Changing a nanobody against a PepSY domain-containing protein

The target was a PepSY domain-containing protein from Xanthomonadaceae.

Target sequence: MKSLCAGAALGLAVAAAPAAADPSNKWRIEISSDADSAGTIVFELLPVGGEPIAVAVQVPDETDENDVADLIRDTMEAQLAGRYSVEVDDGEDVLVKKLDGAADFDLRVRESTVADLGINLDRE

Starting nanobody, numbered sequentially along the chain rather than by an antibody scheme: EVQLVESGGGLVQAGGSLGLSCSASGLIFKNYNMGWYRQAPGKQREFVARIYTGGITIYADTVKGRFTISRDNAKNTVYLQMNSLKPEDTAVYYCSSHRSGSPDYWGQGTLVTVSS

A model of the two together, with the target as the first chain:
């Protein structure tokens, strides 16, 4: 959550850094539908005490839910290797787990332009 | 029986370029997402790149901008063009195939050595 608070009325902006709301050592991303449009899904991973990490996943039109999961897994693995393990579970679920030495983290969908795509995030 | 056979590995000086190819047989190639992984001595195998059936490509951050994956469905072949090579790119490079609901398949690997 970002907010602007000003003690003075003009020209002053206070940016609130996002804080991990619900950190865990492991998150499950569930894909429950096909992509109805091309678009981008932006996930945001926020380690406790760290800076947010944005992962932008490009999704083609008419991508089935298993292929959406594969795209998410590959995109996250490409960017997070060494700190997090990312695997597909049950075909349409993506499991993101911190490796030893990494902090617990919050995970959210920051934005998505993929029409009607079902995405659910569960702490594990 | 599925076979993935890599070729094109060798010794190259830092800053140089090398092209790898992987020929696939025993599968309907156009239906598989194809990828490259690598394993340096004493390290775990790491993802390098994947090209999807629809043409989307994904690269590890460590190779993005230097490596290009491509495929030729008529030749059942996936390629990895490696430019601006660094000593840390030294590894055995493995071709892989992936399709949800099917086993992953792997090649035997081809050695790439980048000398300084």
């Amino acid at each position: 959550m970002k907010s602007l608070c000003a003690g003075a009325a003009l020209g002053l902006a206070v940016a609130a850094a996002p804080a991990a709301a619900d950190p865990s050592n492991k998150w499950r991303i569930e894909i429950s539908s096909d992509a109805d449009s091309a678009g981008t899904i932006v996930f945001e991973l926020l380690p406790v005490g760290g800076e947010p990490i944005a992962v932008a996943v490009q999704v083609p039109d008419e991508t089935d839910e298993n292929d959406v999961a594969d795209l998410i897994r590959d995109t996250m693995e490409a960017q997070l290797a060494g700190r997090y393990s990312v695997e597909v579970d049950d075909g349409e679920d993506v499991l993101v787990k911190k490796l030893d030495g990494a902090a617990d983290f919050d995970l959210r969908v920051r934005e998505s332009t993929v029409a009607d795509l079902g995405i659910n995030l569960d702490r594990e | 029986e599925v076979q993935l056979v890599e070729s094109g590995g060798g010794l190259v000086q830092a800053g140089g370029s090398l092209g790898l190819s992987c020929s696939a047989s025993g599968l309907i190639f156009k239906n598989y997402n194809m990828g490259w992984y690598r394993q340096a001595p004493g390290k775990q195998r790491e993802f390098v790149a994947r090209i999807y059936t629809g043409g989307i490509t994904i690269y590890a951050d460590t190779v993005k901008g230097r490596f290009t994956i491509s495929r030729d469905n008529a030749k059942n072949t996936v390629y990895l063009q490696m430019n601006s090579l660094k000593p840390e790119d030294t590894a055995v490079y493995y071709c892989s195939s992936h399709r949800s609901g099917s086993p992953d398949y792997w090649g035997q690997g081809t050695l790439v050595t980048v000398s300084s």

Every structure and effect described here was computed, and none rests on a binding measurement.

1. The N33Y mutant was predicted to bind far worse than its parent, the starting nanobody. Asn33, in the binder's CDR1, had only grazed the target's Asp67 and Asp70, and with tyrosine there the calculation found no reliable way to place the nanobody. A large aromatic ring may have been too much for a spot so close to the target's surface.

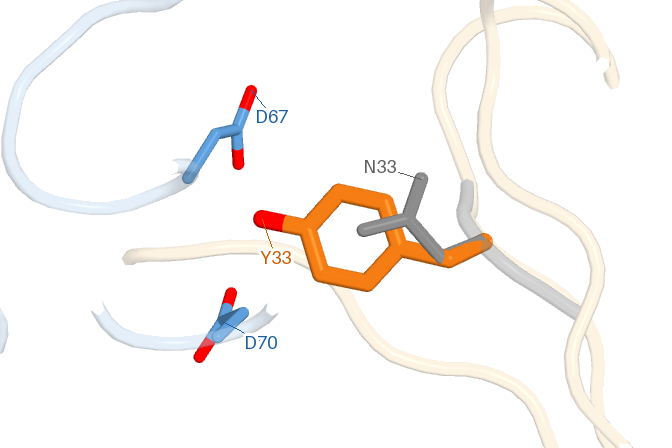
N33Y overlaid on the parent's pose near target Asp67 and Asp70, with the old side chain in gray, the new one in orange and target residues in blue. The close-ups each come from a single predicted structure, whose polar contacts are dashed; the text counts only contacts that most of the models share.

2. Y52R, in CDR2, gave a poorer predicted binder. The parent's Tyr52 packed against the target's helical Asp70 and Leu71, and hydrogen-bonded to their backbone and to Asp74. Arginine might seem a natural partner for aspartates, but the mutant's pose was uncertain. Positive charge apparently could not replace a rigid ring carrying a hydroxyl.

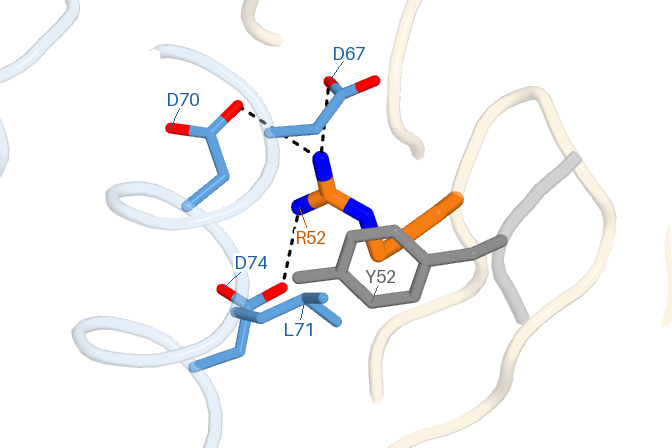
Y52R with target Asp67, Asp70, Leu71 and Asp74.

3. R50W was strongly disfavored by the calculation. The binder's Arg50, also in CDR2, lay against the target's Asp74 and formed a salt bridge with it, despite the like charge of target Arg73 nearby. Tryptophan removed that repulsion but gave up the salt bridge and added a bulky ring, probably a bad trade. No dependable pose emerged.

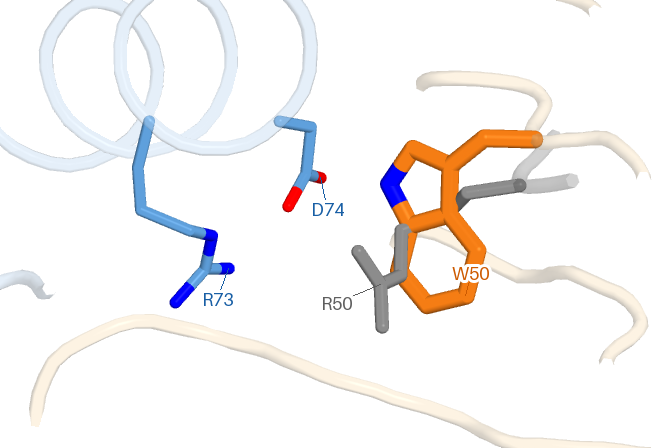
R50W beside target Arg73 and Asp74.

4. Pairing R50Y with I56G brought a large predicted loss. Tyrosine could not reproduce Arg50's charge pairing with target Asp74, while glycine removed the CDR2 side chain that had rested on Pro60 in a target loop. The mutant could not be placed with confidence, and either swap or both could have been responsible.

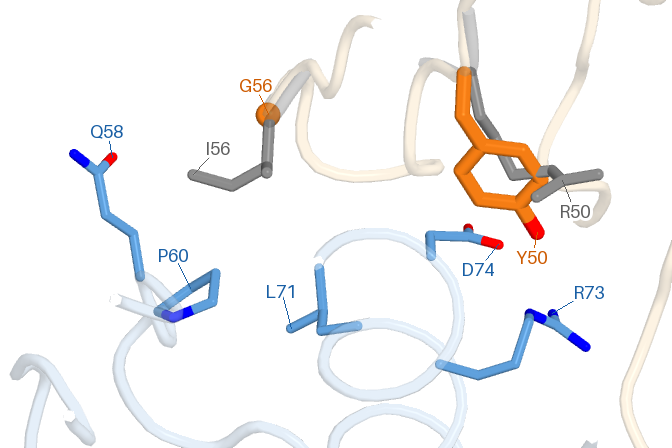
R50Y and I56G overlaid on the parent's pose, with target Gln58, Pro60, Leu71, Arg73 and Asp74.

5. R50T was predicted to bind worse, though the drop was smaller than with tryptophan. Threonine is short and neutral, so it could not take over the salt bridge to target Asp74, and again the pose was unresolved. With small and large replacements both losing, arginine's charge and reach looked like the important features.

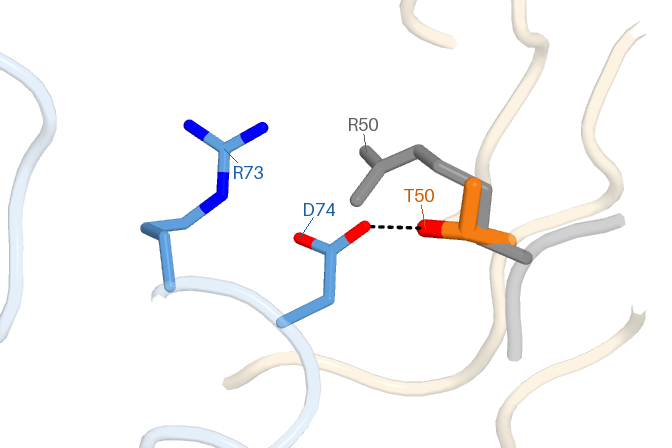
R50T near target Arg73 and Asp74.

6. I56M produced a predicted gain and became the new parent. Ile56 had touched only the target's Pro60, whereas methionine also reached Gln58 on a strand and Leu71 on the helix. Its longer, unbranched side chain seemed well suited to spreading over this largely nonpolar patch. The gain came even though the binder's Tyr52 lost its packing on Asp70 and its hydrogen bonds to the backbone of Asp70 and Leu71.

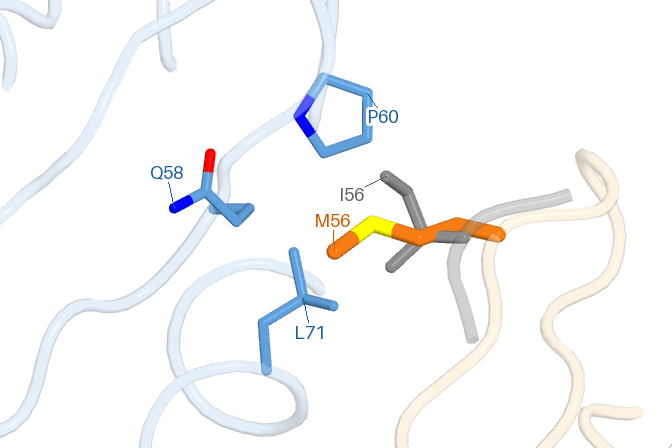
I56M with target Gln58, Pro60 and Leu71.

7. H98E, in CDR3, made a much poorer predicted binder. His98 had hydrogen-bonded to the target's Asp70, and the glutamate mutant had no trustworthy pose. The swap likely replaced a hydrogen-bond donor with a negative charge facing another negative charge.

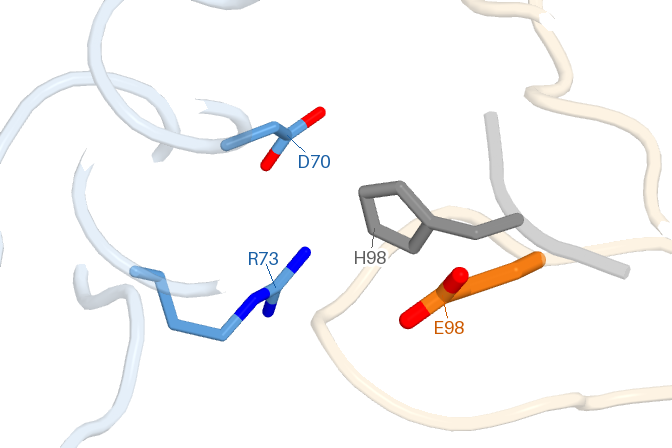
H98E near target Asp70 and Arg73.

8. The double mutant N33Y and Y52F was heavily disfavored by the calculation, which settled on no clear pose. Phenylalanine retained the ring that had packed on target Leu71 but lacked the hydroxyl for bonding to Asp74. However, N33Y, next to target Asp67 and Asp70, had already caused a large predicted loss alone, so this mutant did not reveal what the hydroxyl was worth.

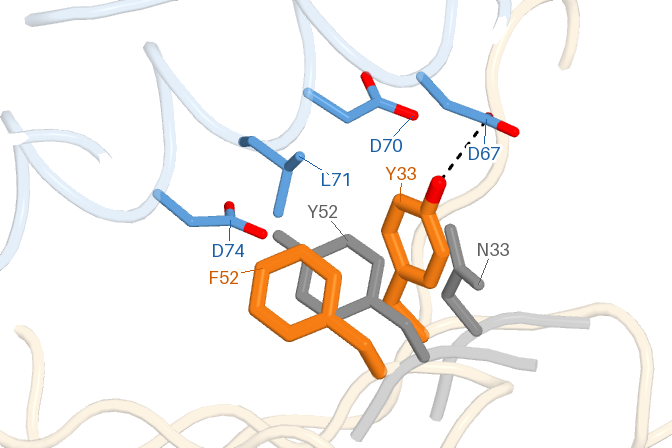
Y52F and N33Y with target Asp67, Asp70, Leu71 and Asp74.

9. N33D was predicted to bind far worse. Aspartate is about the size of asparagine, yet this mutant also lacked a convincing pose. It plausibly suffered from bringing negative charge close to the target's Asp67 and Asp70. Together with the tyrosine result, this suggested that position 33 needed to stay both compact and uncharged, however light its contacts.

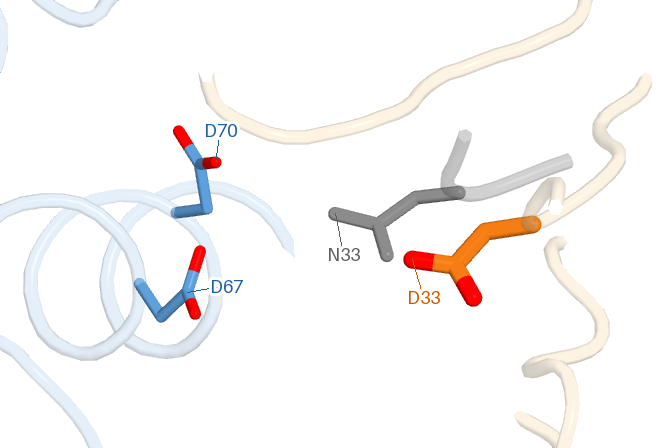
N33D beside target Asp67 and Asp70.

10. With Y52N, the predicted loss was large and the pose uncertain. In this parent, Tyr52 packed on target Leu71 and hydrogen-bonded to Asp74. Asparagine can form hydrogen bonds too, but it is shorter and offers little nonpolar surface. As with arginine, a polar group without the ring appeared insufficient.

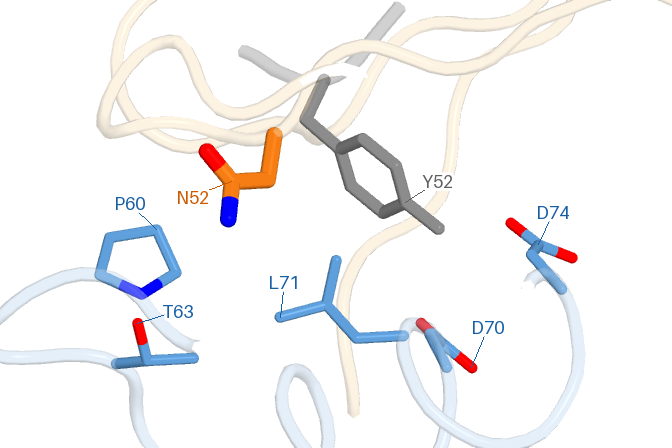
Y52N with target Pro60, Thr63, Asp70, Leu71 and Asp74.

11. S100N, in CDR3, was a far poorer predicted binder. Ser100 had nestled against Asn66 of the target helix and hydrogen-bonded to it. The asparagine mutant could not be positioned reliably, perhaps because the larger amide did not fit where a small hydroxyl had.

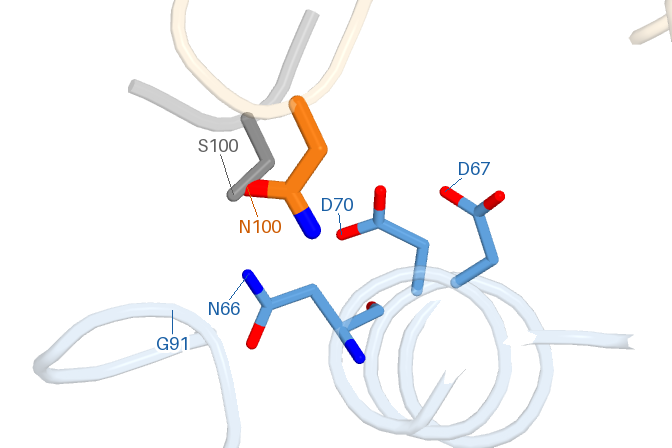
S100N near target Asn66, Asp67, Asp70 and Gly91.

12. G54M was favored by the calculation and was carried forward alongside I56M. Gly54, in CDR2, had made no lasting contact with the target. Methionine packed on the target's Pro60, which the binder's Met56 also touched, and Tyr52 regained its hydrogen bond to the backbone of Asp70. Covering more of the nonpolar proline ring was a plausible source of the gain.

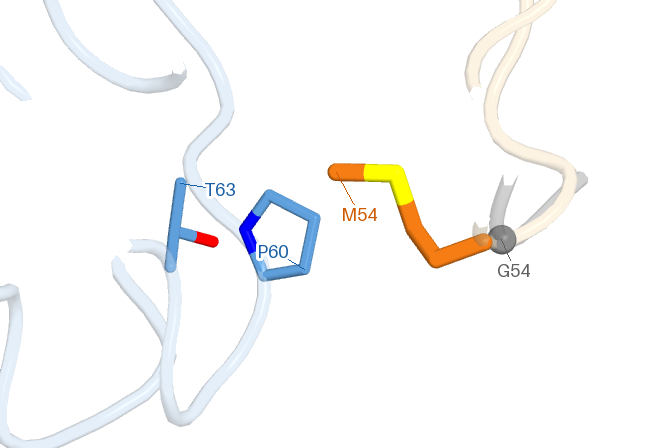
G54M with target Pro60 and Thr63.

13. I58L was predicted to bind much worse. The binder's Ile58, in CDR2, packed on Leu71 and Asp74 of the target helix, while the leucine mutant yielded no reliable pose. The two side chains have the same atoms but branch at different points, so this position seemed to depend on shape as well as hydrophobicity.

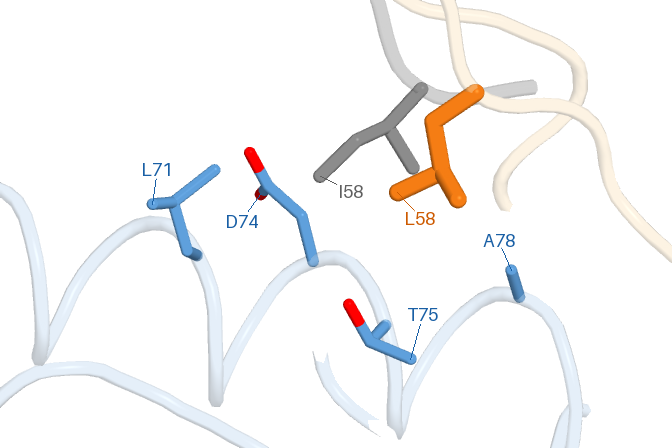
I58L with target Leu71, Asp74, Thr75 and Ala78.

14. Combining M54V and I58V led to a large predicted loss. Both swaps shortened a packing side chain, one facing target Pro60 and the other facing Leu71 and Asp74. Valine kept isoleucine's branching near the backbone but may have lacked the reach. With the pose unresolved and two changes made at once, the loss could not be assigned to either.

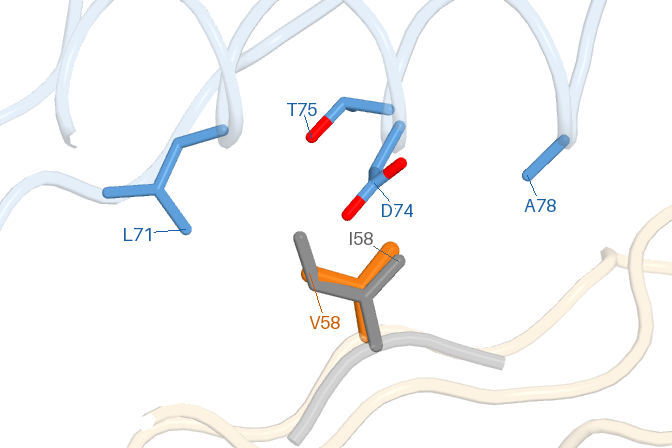
I58V with target Leu71, Asp74, Thr75 and Ala78.

15. The mutant carrying M56I and H98N was a poorer predicted binder. Back at position 56, isoleucine touched target Pro60 and Leu71 but no longer Gln58. Asn98 only brushed Asp70, where histidine had made a hydrogen bond. The binder's Tyr52 picked up a hydrogen bond to the Leu71 backbone, which evidently did not compensate. Either swap could have contributed to the loss.

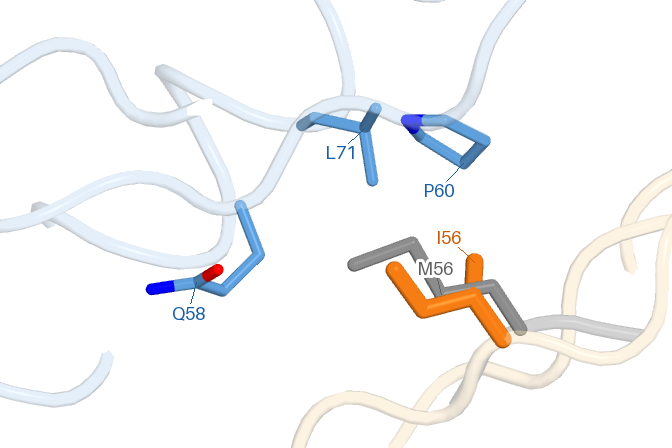
M56I with target Gln58, Pro60 and Leu71.

16. Y52L together with M56A was strongly disfavored by the calculation and left no credible pose. Leucine could not supply Tyr52's hydrogen bonds to target Asp74 and the Asp70 backbone. Alanine was probably too short to span Gln58, Pro60 and Leu71 as Met56 had. Their separate costs remained unknown.

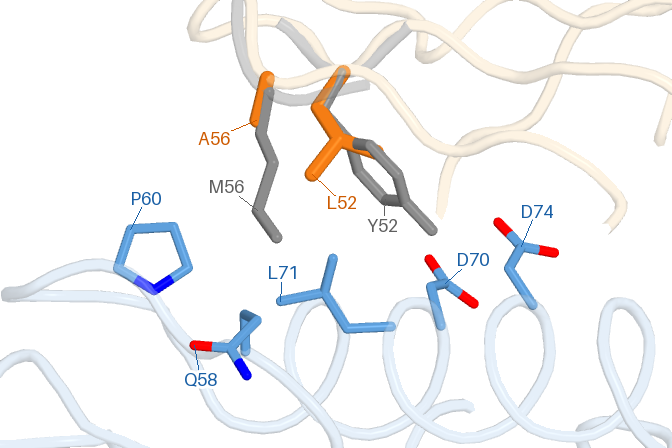
Y52L and M56A overlaid on the parent's pose, with target Gln58, Pro60, Asp70, Leu71 and Asp74.

17. I28D and M34G, both in CDR1, were together predicted to bind better, and this mutant became the parent. Neither position made steady contact with the target before or after, so the contacts did not explain the gain. An indirect effect on the loop's shape or flexibility was possible, but neither swap was tried alone.

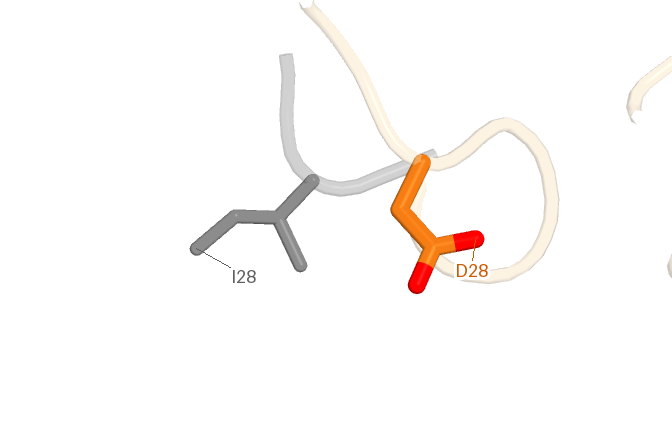
I28D, with no target residue close enough to be drawn.

18. T53S left predicted binding about the same, and the parent was kept. Neither threonine nor serine at this CDR2 position was in sustained contact with the target. Elsewhere, the binder's Ser100 traded its hydrogen bond to target Asn66 for bonds to Asp67 and Asp70, and packed on Asp67, with no clear net benefit.

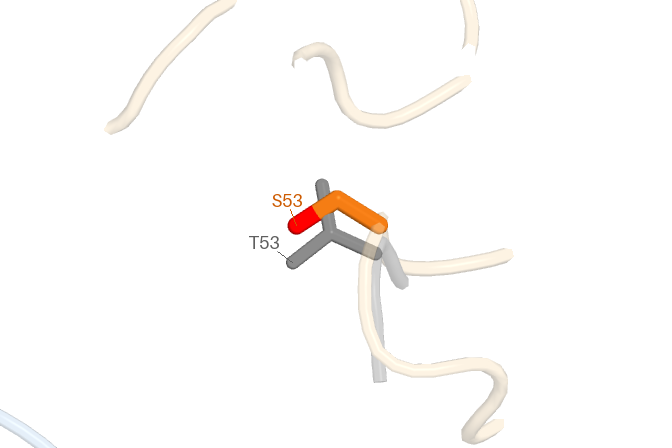
T53S, with no target residue within drawing range.

19. H98N on its own was predicted to bind worse. This time asparagine kept the hydrogen bond to target Asp70, so the contacts offered no direct explanation. Histidine's ring may have provided a better fit or bond geometry. The loss was milder than with glutamate, consistent with a neutral donor suiting Asp70 better than an acid did.

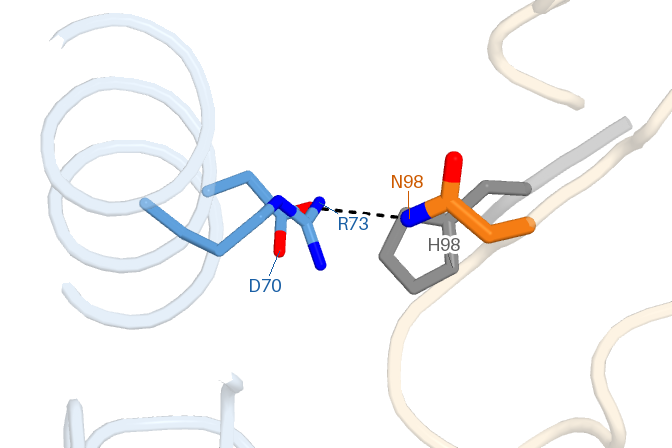
H98N near target Asp70 and Arg73.

The best design overall was the mutant from step 17, carrying I28D, M34G, G54M and I56M. It had a confidently modelled interface and was predicted to bind far better than the starting nanobody.

Final sequence: EVQLVESGGGLVQAGGSLGLSCSASGLDFKNYNGGWYRQAPGKQREFVARIYTMGMTIYADTVKGRFTISRDNAKNTVYLQMNSLKPEDTAVYYCSSHRSGSPDYWGQGTLVTVSS

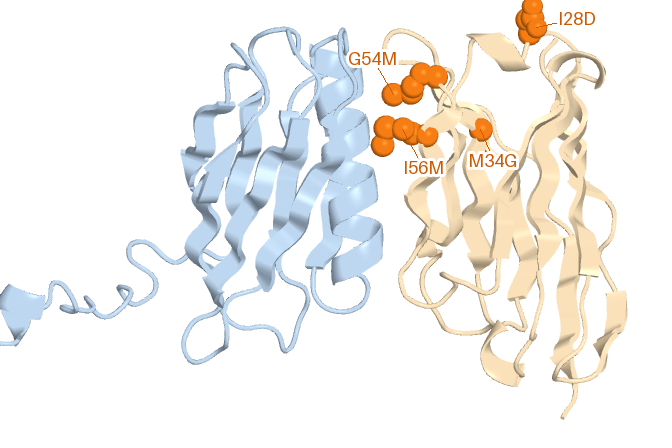
The final complex, with the target in pale blue, the binder in pale orange and the side chains that differ from the start as orange spheres.

The predictions favored a binder that met the target's acidic helix with well-fitted polar partners. Target Asp74 took a salt bridge from Arg50 and a hydrogen bond from Tyr52, which also packed on Leu71 and bonded to the Asp70 backbone. Histidine was preferred at binder position 98, facing Asp70, and a small serine at 100, facing Asn66. The framework contributed too, although these positions were never varied: Phe47 packed on target Asp74, Glu77 and Ala78, and Asp61 made a backbone hydrogen bond with Ala78.

Around the target's Pro60 and Leu71, the calculation favored nonpolar side chains of the right reach and shape. Flexible methionines at binder positions 54 and 56 covered Pro60, with Met56 extending to Gln58 and Leu71, while isoleucine at 58 fitted against Leu71 and Asp74. The CDR1 pair Asp28 and Gly34 was also favored, without a visible reason at the interface.

The predictions argued against acids at binder positions 33 and 98, near the target's aspartates, and against extra bulk at 33 or 100. They also disfavored giving up Arg50 or Tyr52, and even the conservative exchange of Ile58 for leucine.